The binder covered a patch of short strands, flanking loops and a small helix on a Triticeae transposase Tnp1/En/Spm-like domain-containing protein. This surface mixed nonpolar side chains with charged groups and exposed backbone. The binder was a 126-residue nanobody, and both chains are numbered sequentially, without an antibody numbering scheme.

Target sequence: MRKSRENMDGNLTRVHKQSTQDKSVVHVSSKQKRSPSMEVGTKVILKSSVYPNKRHVAHASILGCNSKKMVGGVELGRQFIEVQVDQPIEECELLVRERENCRTIGDTFTSGLTIAWPSSCVD

Starting nanobody: QVQLQESGGGLVQAGGSLTLSCAVSGLDLDENKIGWFRQAPGKEREFVAAILYIIGKTYYTDSVKGRFTISRDNAKNTVFLQMNSLKPEDTAVYYCAALDRDKGRYYYDESDYQYWGQGTQVTVSS

All structures were predicted, and each effect reported here rests on a computed interface score rather than a measurement. At the start, the binder's CDR2 lay over target L63 and Q84, its CDR3 reached from the target's K69–G73 loop to S111, and E31 of CDR1 paired with target K69. Each variant was built on the baseline, the best design up to that point, and compared with it.

## Variant 1: K33W/Y106F

Predicted affinity decreased with K33W/Y106F. In the binder's CDR1, K33 had only grazed target L113, whereas W33 rested against G112. In CDR3, F106 kept the tyrosine's contact with target S111. The binder moved, and its L52 traded target G112 for Q84, while its Y53 left L63 and Q84. The bulky indole may have prompted this rearrangement, but neither substitution was tested alone.

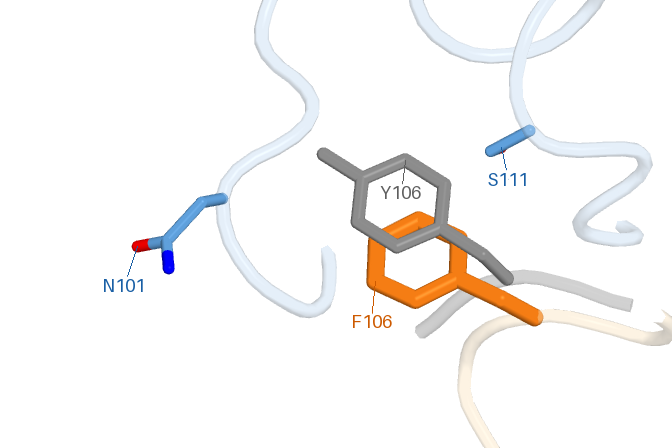
Y106F beside target N101 and S111, with the old side chain in gray, the new one in orange and target residues in blue. Dashes in these pictures mark polar contacts in a single prediction; the description keeps to bonds found in a majority of the models.

## Variant 2: Y59L/D102L

Y59L/D102L was far inferior by the score. Binder Y59 in CDR2 had hydrogen-bonded to target Q84. Binder D102 in CDR3 had touched target V71, bonded to the backbone of G72 and G73, and formed a salt bridge with R99. No reliable complex emerged, plausibly because leucine can supply none of these polar side-chain interactions.

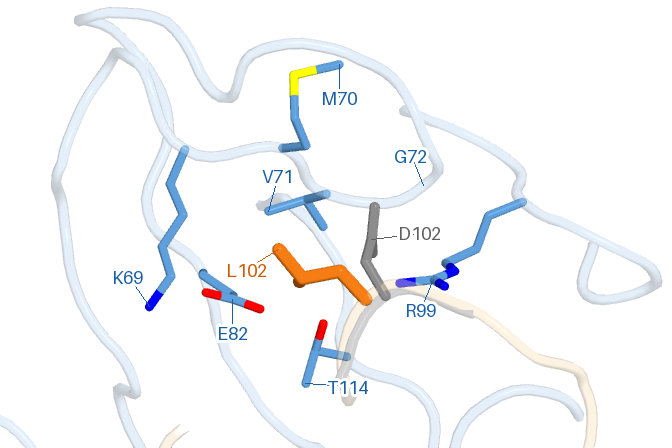
D102L laid onto the baseline pose, near target K69–G72, E82 and R99.

## Variant 3: R105Y/Y107T

R105Y/Y107T was predicted to diminish binding sharply. In the baseline's CDR3, R105 lay against target E100, and Y107 both touched S111 and shared a backbone-to-backbone hydrogen bond with it. The variant could not be placed with confidence. Threonine can make the same backbone bond in principle, but its short, branched side chain may have supported the loop less well.

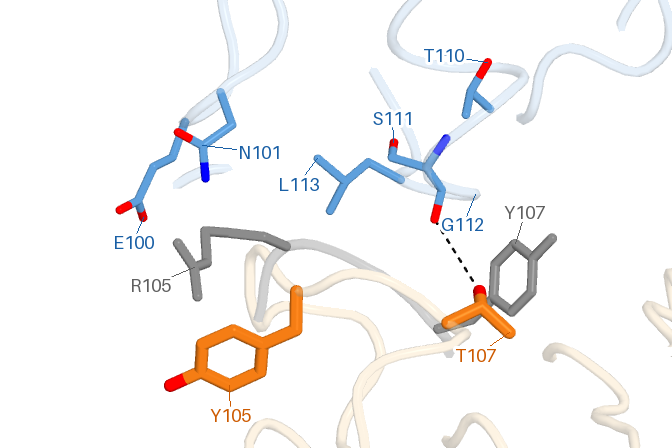
R105Y/Y107T with target E100, N101 and T110–L113.

## Variant 4: E31R/G104L

E31R/G104L caused a large decrease in predicted affinity. Binder E31 had formed a salt bridge with target K69, so arginine would exchange an attraction for a likely repulsion. G104 in CDR3 had only brushed target E100 and L113, although glycine can allow turns that leucine cannot. With no trustworthy arrangement predicted, both explanations remained tentative.

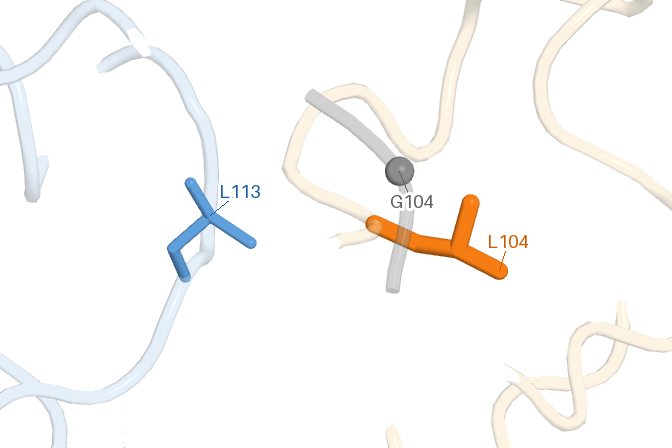
G104L overlaid on the baseline pose, next to target L113.

## Variant 5: K33Y/Y106L

By the score, K33Y/Y106L was much inferior to the baseline. Where binder K33 had scarcely reached target L113, Y33 hydrogen-bonded to Q84 and the G112 backbone. Binder L106 still met target S111. As in variant 1, however, the nanobody shifted, its L52 left target G112, and its Y53 left L63 and Q84. The added hydrogen bonds evidently did not ensure a better overall fit.

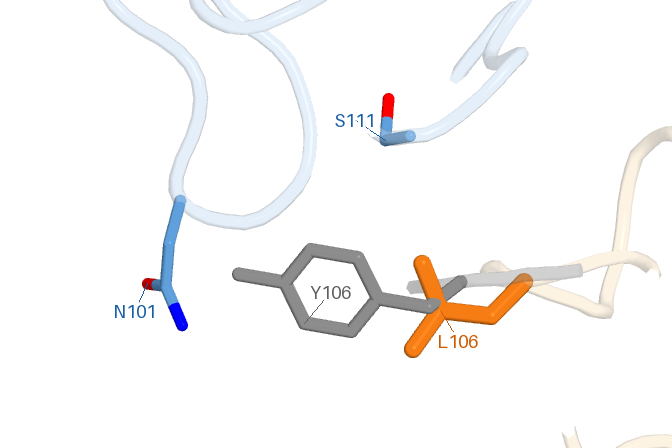
Y106L near target N101 and S111.

## Variant 6: Y59H/R105P

Predicted affinity fell steeply for Y59H/R105P. Binder Y59 had bonded to target Q84, and binder R105 had leaned on target E100. The new binding mode was too uncertain to read. Histidine is polar but has less reach than tyrosine, and proline restricts the backbone, so either could have disturbed the interface.

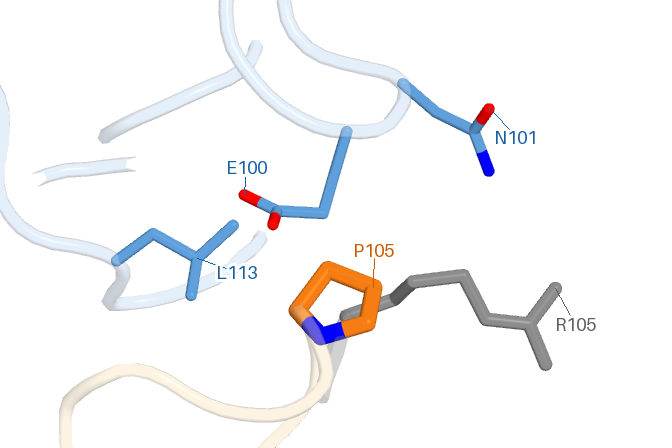
R105P placed on the baseline pose, with target E100, N101 and L113.

## Variant 7: G104Y/R105I

G104Y/R105I was predicted to diminish binding greatly, and it yielded no dependable complex. These CDR3 neighbours had made modest contacts, G104 skimming target E100 and L113 and R105 resting on E100. Replacing a flexible glycine and a long, charged arginine with a ring and a branched hydrophobe may have altered the loop's shape.

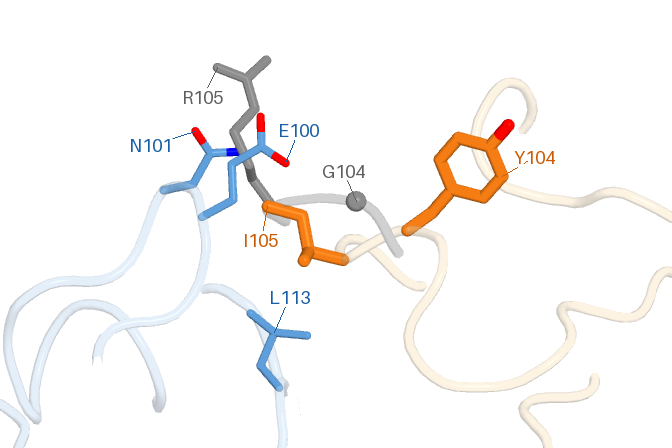
G104Y/R105I alongside target E100, N101 and L113.

## Variant 8: K33W/Y107T

K33W/Y107T was inferior by the score. Binder W33 replaced the lysine's faint contact with target L113 by lying against G112 and bonding to its backbone. Binder T107 lost the tyrosine's backbone bond to target S111 and only grazed S111 and G112. The binder moved, again giving up the same L52 and Y53 contacts. All three variants with an aromatic residue at position 33 shared this change, suggesting that a ring there repositioned CDR2.

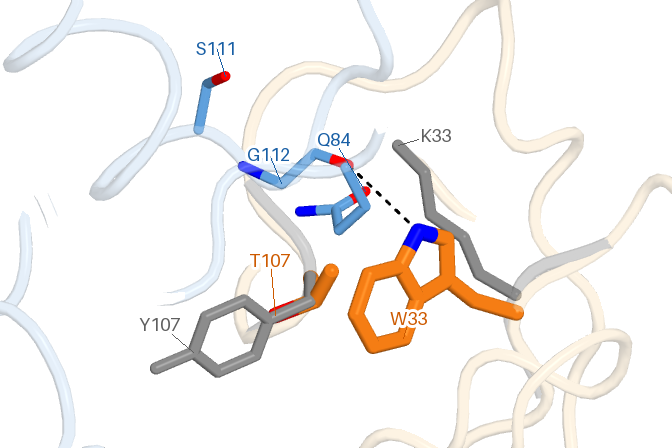
Y107T and K33W with target Q84, S111 and G112, the old binder laid onto the new pose.

## Variant 9: Y53W/L99R

Predicted affinity increased with Y53W/L99R, which became the baseline. Binder Y53 in CDR2 had touched target L63, Q84 and T114 and bonded to the G112 backbone, yet W53 made no consistent target contact. In CDR3, L99 had lacked a stable contact, and the binder's new R99 just reached target L113.

The nanobody settled differently, with K33 now bonding to the target's G112 backbone and L52 moving from G112 to Q84. Binder I54 left target L63, and binder D102 came near the like-charged target E82. The gain was probably indirect and could not be assigned to either substitution. It also showed that losing the Y53 contacts was not always costly.

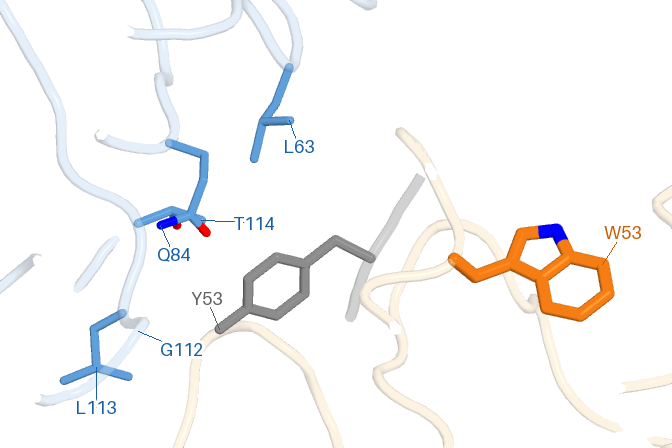
Y53W with target L63, Q84 and G112–T114.

## Variant 10: K57R/Y106Q

K57R/Y106Q was predicted to diminish binding. In the new baseline, K57 of CDR2 simply rested against target Q84. R57 instead formed a salt bridge with target D86 and a hydrogen bond to the V85 backbone. Binder Q106 kept the contact with target S111, and binder L52 gained one with L63. These contacts did not explain the decline, though losing the ring at position 106 may have mattered.

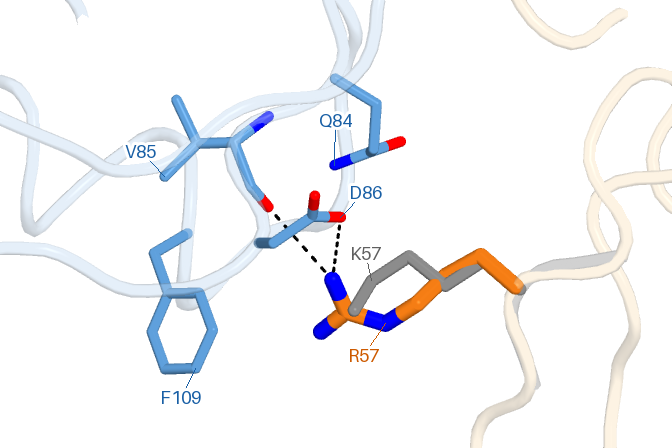
K57R near target Q84, V85, D86 and F109.

## Variant 11: K57F/R101H

K57F/R101H was superior by the score and was carried forward as the baseline. Binder F57 lay across target Q84 and D86, where the lysine had touched only Q84. In CDR3, R101 had contacted target L63 and formed a salt bridge with E82, but it also sat near the positive K69. H101 retained a hydrogen bond to E82.

As the binder adjusted, its L52 and I54 gained contact with target L63, and its Y59 bonded to the G112 backbone. A flat ring over the strand and relief of charge repulsion could both have helped, but their contributions were not separated.

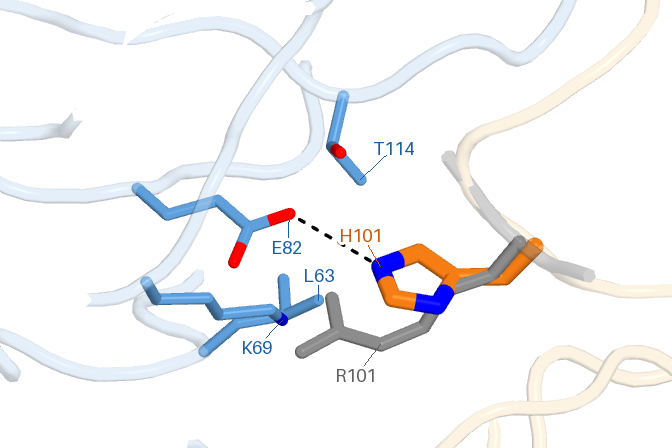
R101H among target L63, K69, E82 and T114.

## Variant 12: Y59I/R105G

With Y59I/R105G, predicted affinity decreased markedly. Binder Y59 had bridged target Q84 and the G112 backbone with hydrogen bonds, whereas I59 held no lasting contact. Binder G105, like the arginine in this baseline, only skimmed the target around S111 and L113. The nanobody shifted and lost its bonds from K33 to target G112 and from H101 to target E82. Removal of the tyrosine was the more visible cause, although glycine may also have loosened CDR3.

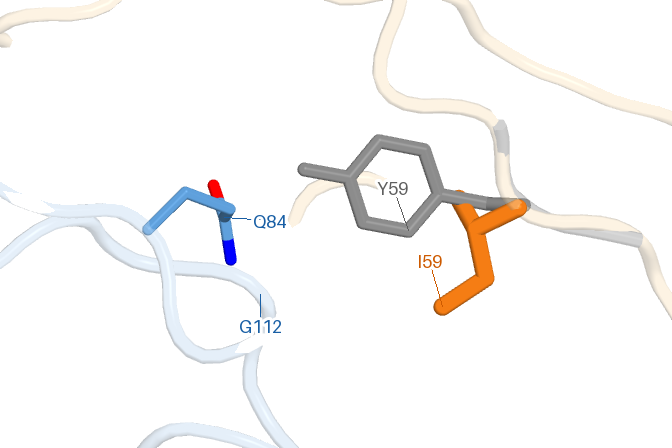
Y59I beside target Q84 and G112.

## Variant 13: F57L/Y107T

F57L/Y107T ranked far inferior by the score, and its placement was unreliable. Binder F57 had covered target Q84 and D86, and Y107 had paired its backbone with target S111. Leucine preserved hydrophobicity without the flat face. Threonine at 107 had also appeared in two earlier declines, so the loss could not be attributed to position 57 alone.

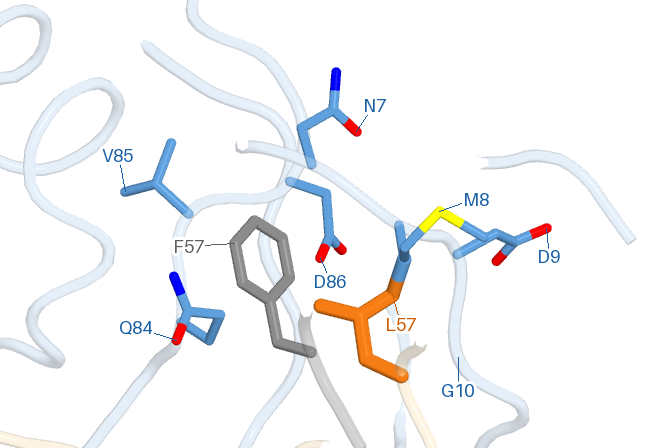
F57L with target Q84–D86 and N7–G10.

## Variant 14: I55R/Y106F

A large drop in predicted affinity followed I55R/Y106F. Binder I55 in CDR2 had nestled against target G41, L63 and Q84, while Y106 lay on T110 and S111. No credible complex was obtained. A long, charged arginine seemed poorly suited to the partly nonpolar site at 55, whereas the change at 106 removed only a hydroxyl.

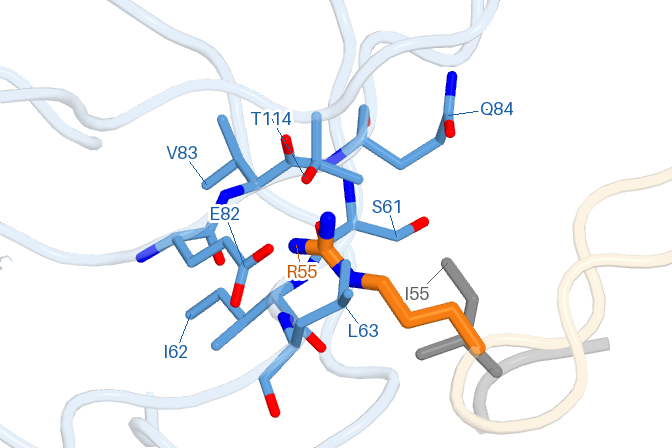
I55R superimposed on the baseline pose, near target S61–L63, E82–Q84 and T114.

## Variant 15: L52W/Y107W

L52W/Y107W was predicted to diminish binding substantially. Binder L52 had touched target L63 and Q84, and W52 kept L63 but exchanged Q84 for T114. Binder W107 bonded to the backbone of target F109 and T110 instead of S111 and pressed against G112. In the altered arrangement, binder Y59 lost both hydrogen bonds and I54 left target L63. The larger rings appeared to push the binder out of register.

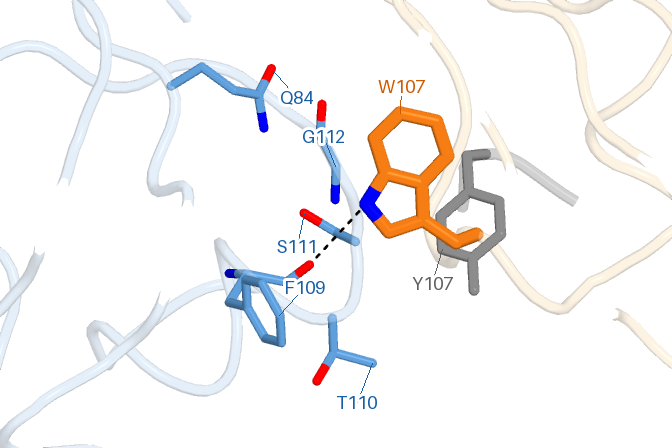
Y107W with target Q84 and F109–G112.

## Variant 16: I55L/F57Y

I55L/F57Y proved greatly inferior by the score. Binder I55 had fitted against target G41, L63 and Q84, with F57 nearby on Q84 and D86. Moving a methyl branch and adding a hydroxyl were conservative changes, yet the variant could not be positioned reliably. A tight steric fit was one possibility, but the contacts offered no clear explanation.

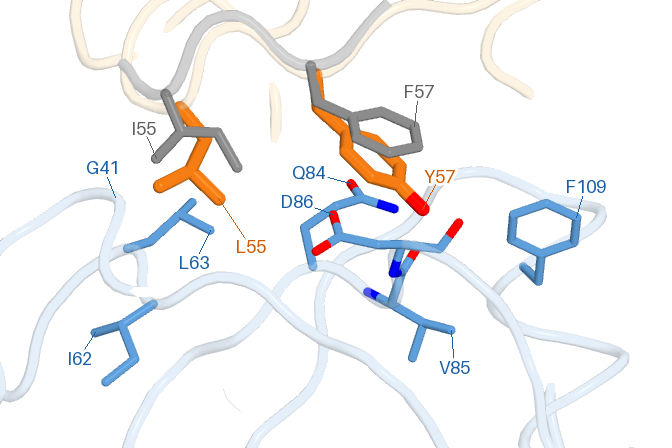
I55L/F57Y laid onto the baseline pose, with target G41, L63 and Q84–D86.

## Variant 17: E31N/L52V

Predicted affinity decreased heavily with E31N/L52V, and the complex was poorly defined. Binder E31 by then only brushed target K69, though asparagine would remove any remaining charge attraction. The shorter valine may have failed to span target L63 and Q84 as binder L52 had. Together with variant 15, this hinted at a narrow size preference at position 52.

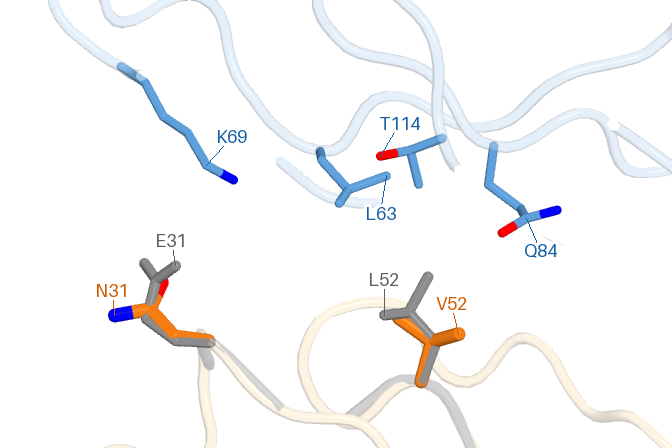
L52V and E31N overlaid on the baseline pose, near target L63, K69, Q84 and T114.

## Variant 18: Y106H/Y107F

Y106H/Y107F was predicted to diminish binding. Binder H106 touched target T110 and S111 as the tyrosine had, and F107 preserved the backbone bond to S111. The nanobody moved, but the retained contacts did not account for the decrease.

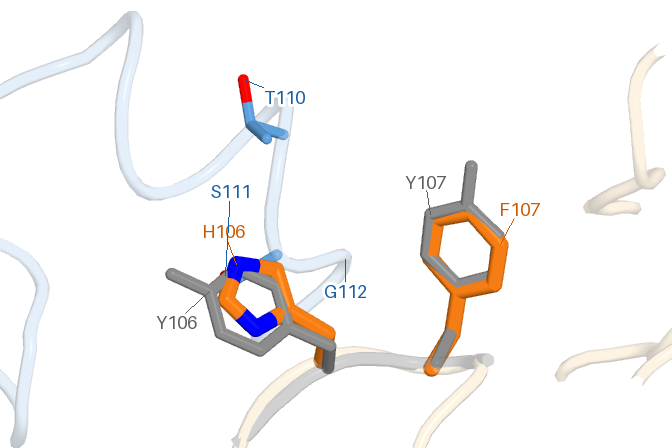
Y107F and Y106H beside target T110, S111 and G112.

## The final design

The best design was variant 11, carrying Y53W/K57F/L99R/R101H. It was far superior to the starting nanobody by the score, and its interface was predicted with confidence.

Final nanobody: QVQLQESGGGLVQAGGSLTLSCAVSGLDLDENKIGWFRQAPGKEREFVAAILWIIGFTYYTDSVKGRFTISRDNAKNTVFLQMNSLKPEDTAVYYCAARDHDKGRYYYDESDYQYWGQGTQVTVSS

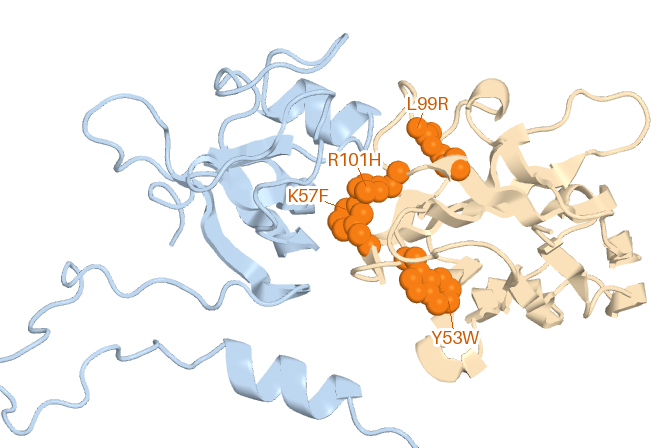
The whole final complex, with the target in pale blue, the binder in pale orange and side chains that differ from the start as orange spheres.

## What the predictions favor

The predictions favored a nonpolar CDR2 surface over the target's strands. Binder L52, I54 and I55 supplied medium-sized aliphatic side chains around target L63, and F57 laid a ring over Q84 and D86. Hydrogen bonds bordered this patch, with binder Y59 reaching target Q84 and both Y59 and K33 reaching the G112 backbone.

In CDR3, the favored design had histidine at 101 bonding to target E82 and aspartate at 102 engaging target R99 and the G72 backbone. Tyrosines at 106 and 107 met the target's T110–S111 helix, the latter through its backbone. Binder W53 and R99 belonged to the best design despite making little direct contact.

Because substitutions always came in pairs, the cautions are provisional. The predictions argued against aromatic residues at binder position 33, changes of size or branching at 52 and 55, and replacement of F57, Y59, D102, Y106 or Y107. They also disfavored altering E31, G104 or R105, even though these touched the target only lightly in the end. Extra hydrogen bonds or salt bridges did not by themselves signal higher predicted affinity, and the preferred design was one in which CDR2 and CDR3 held their contacts together.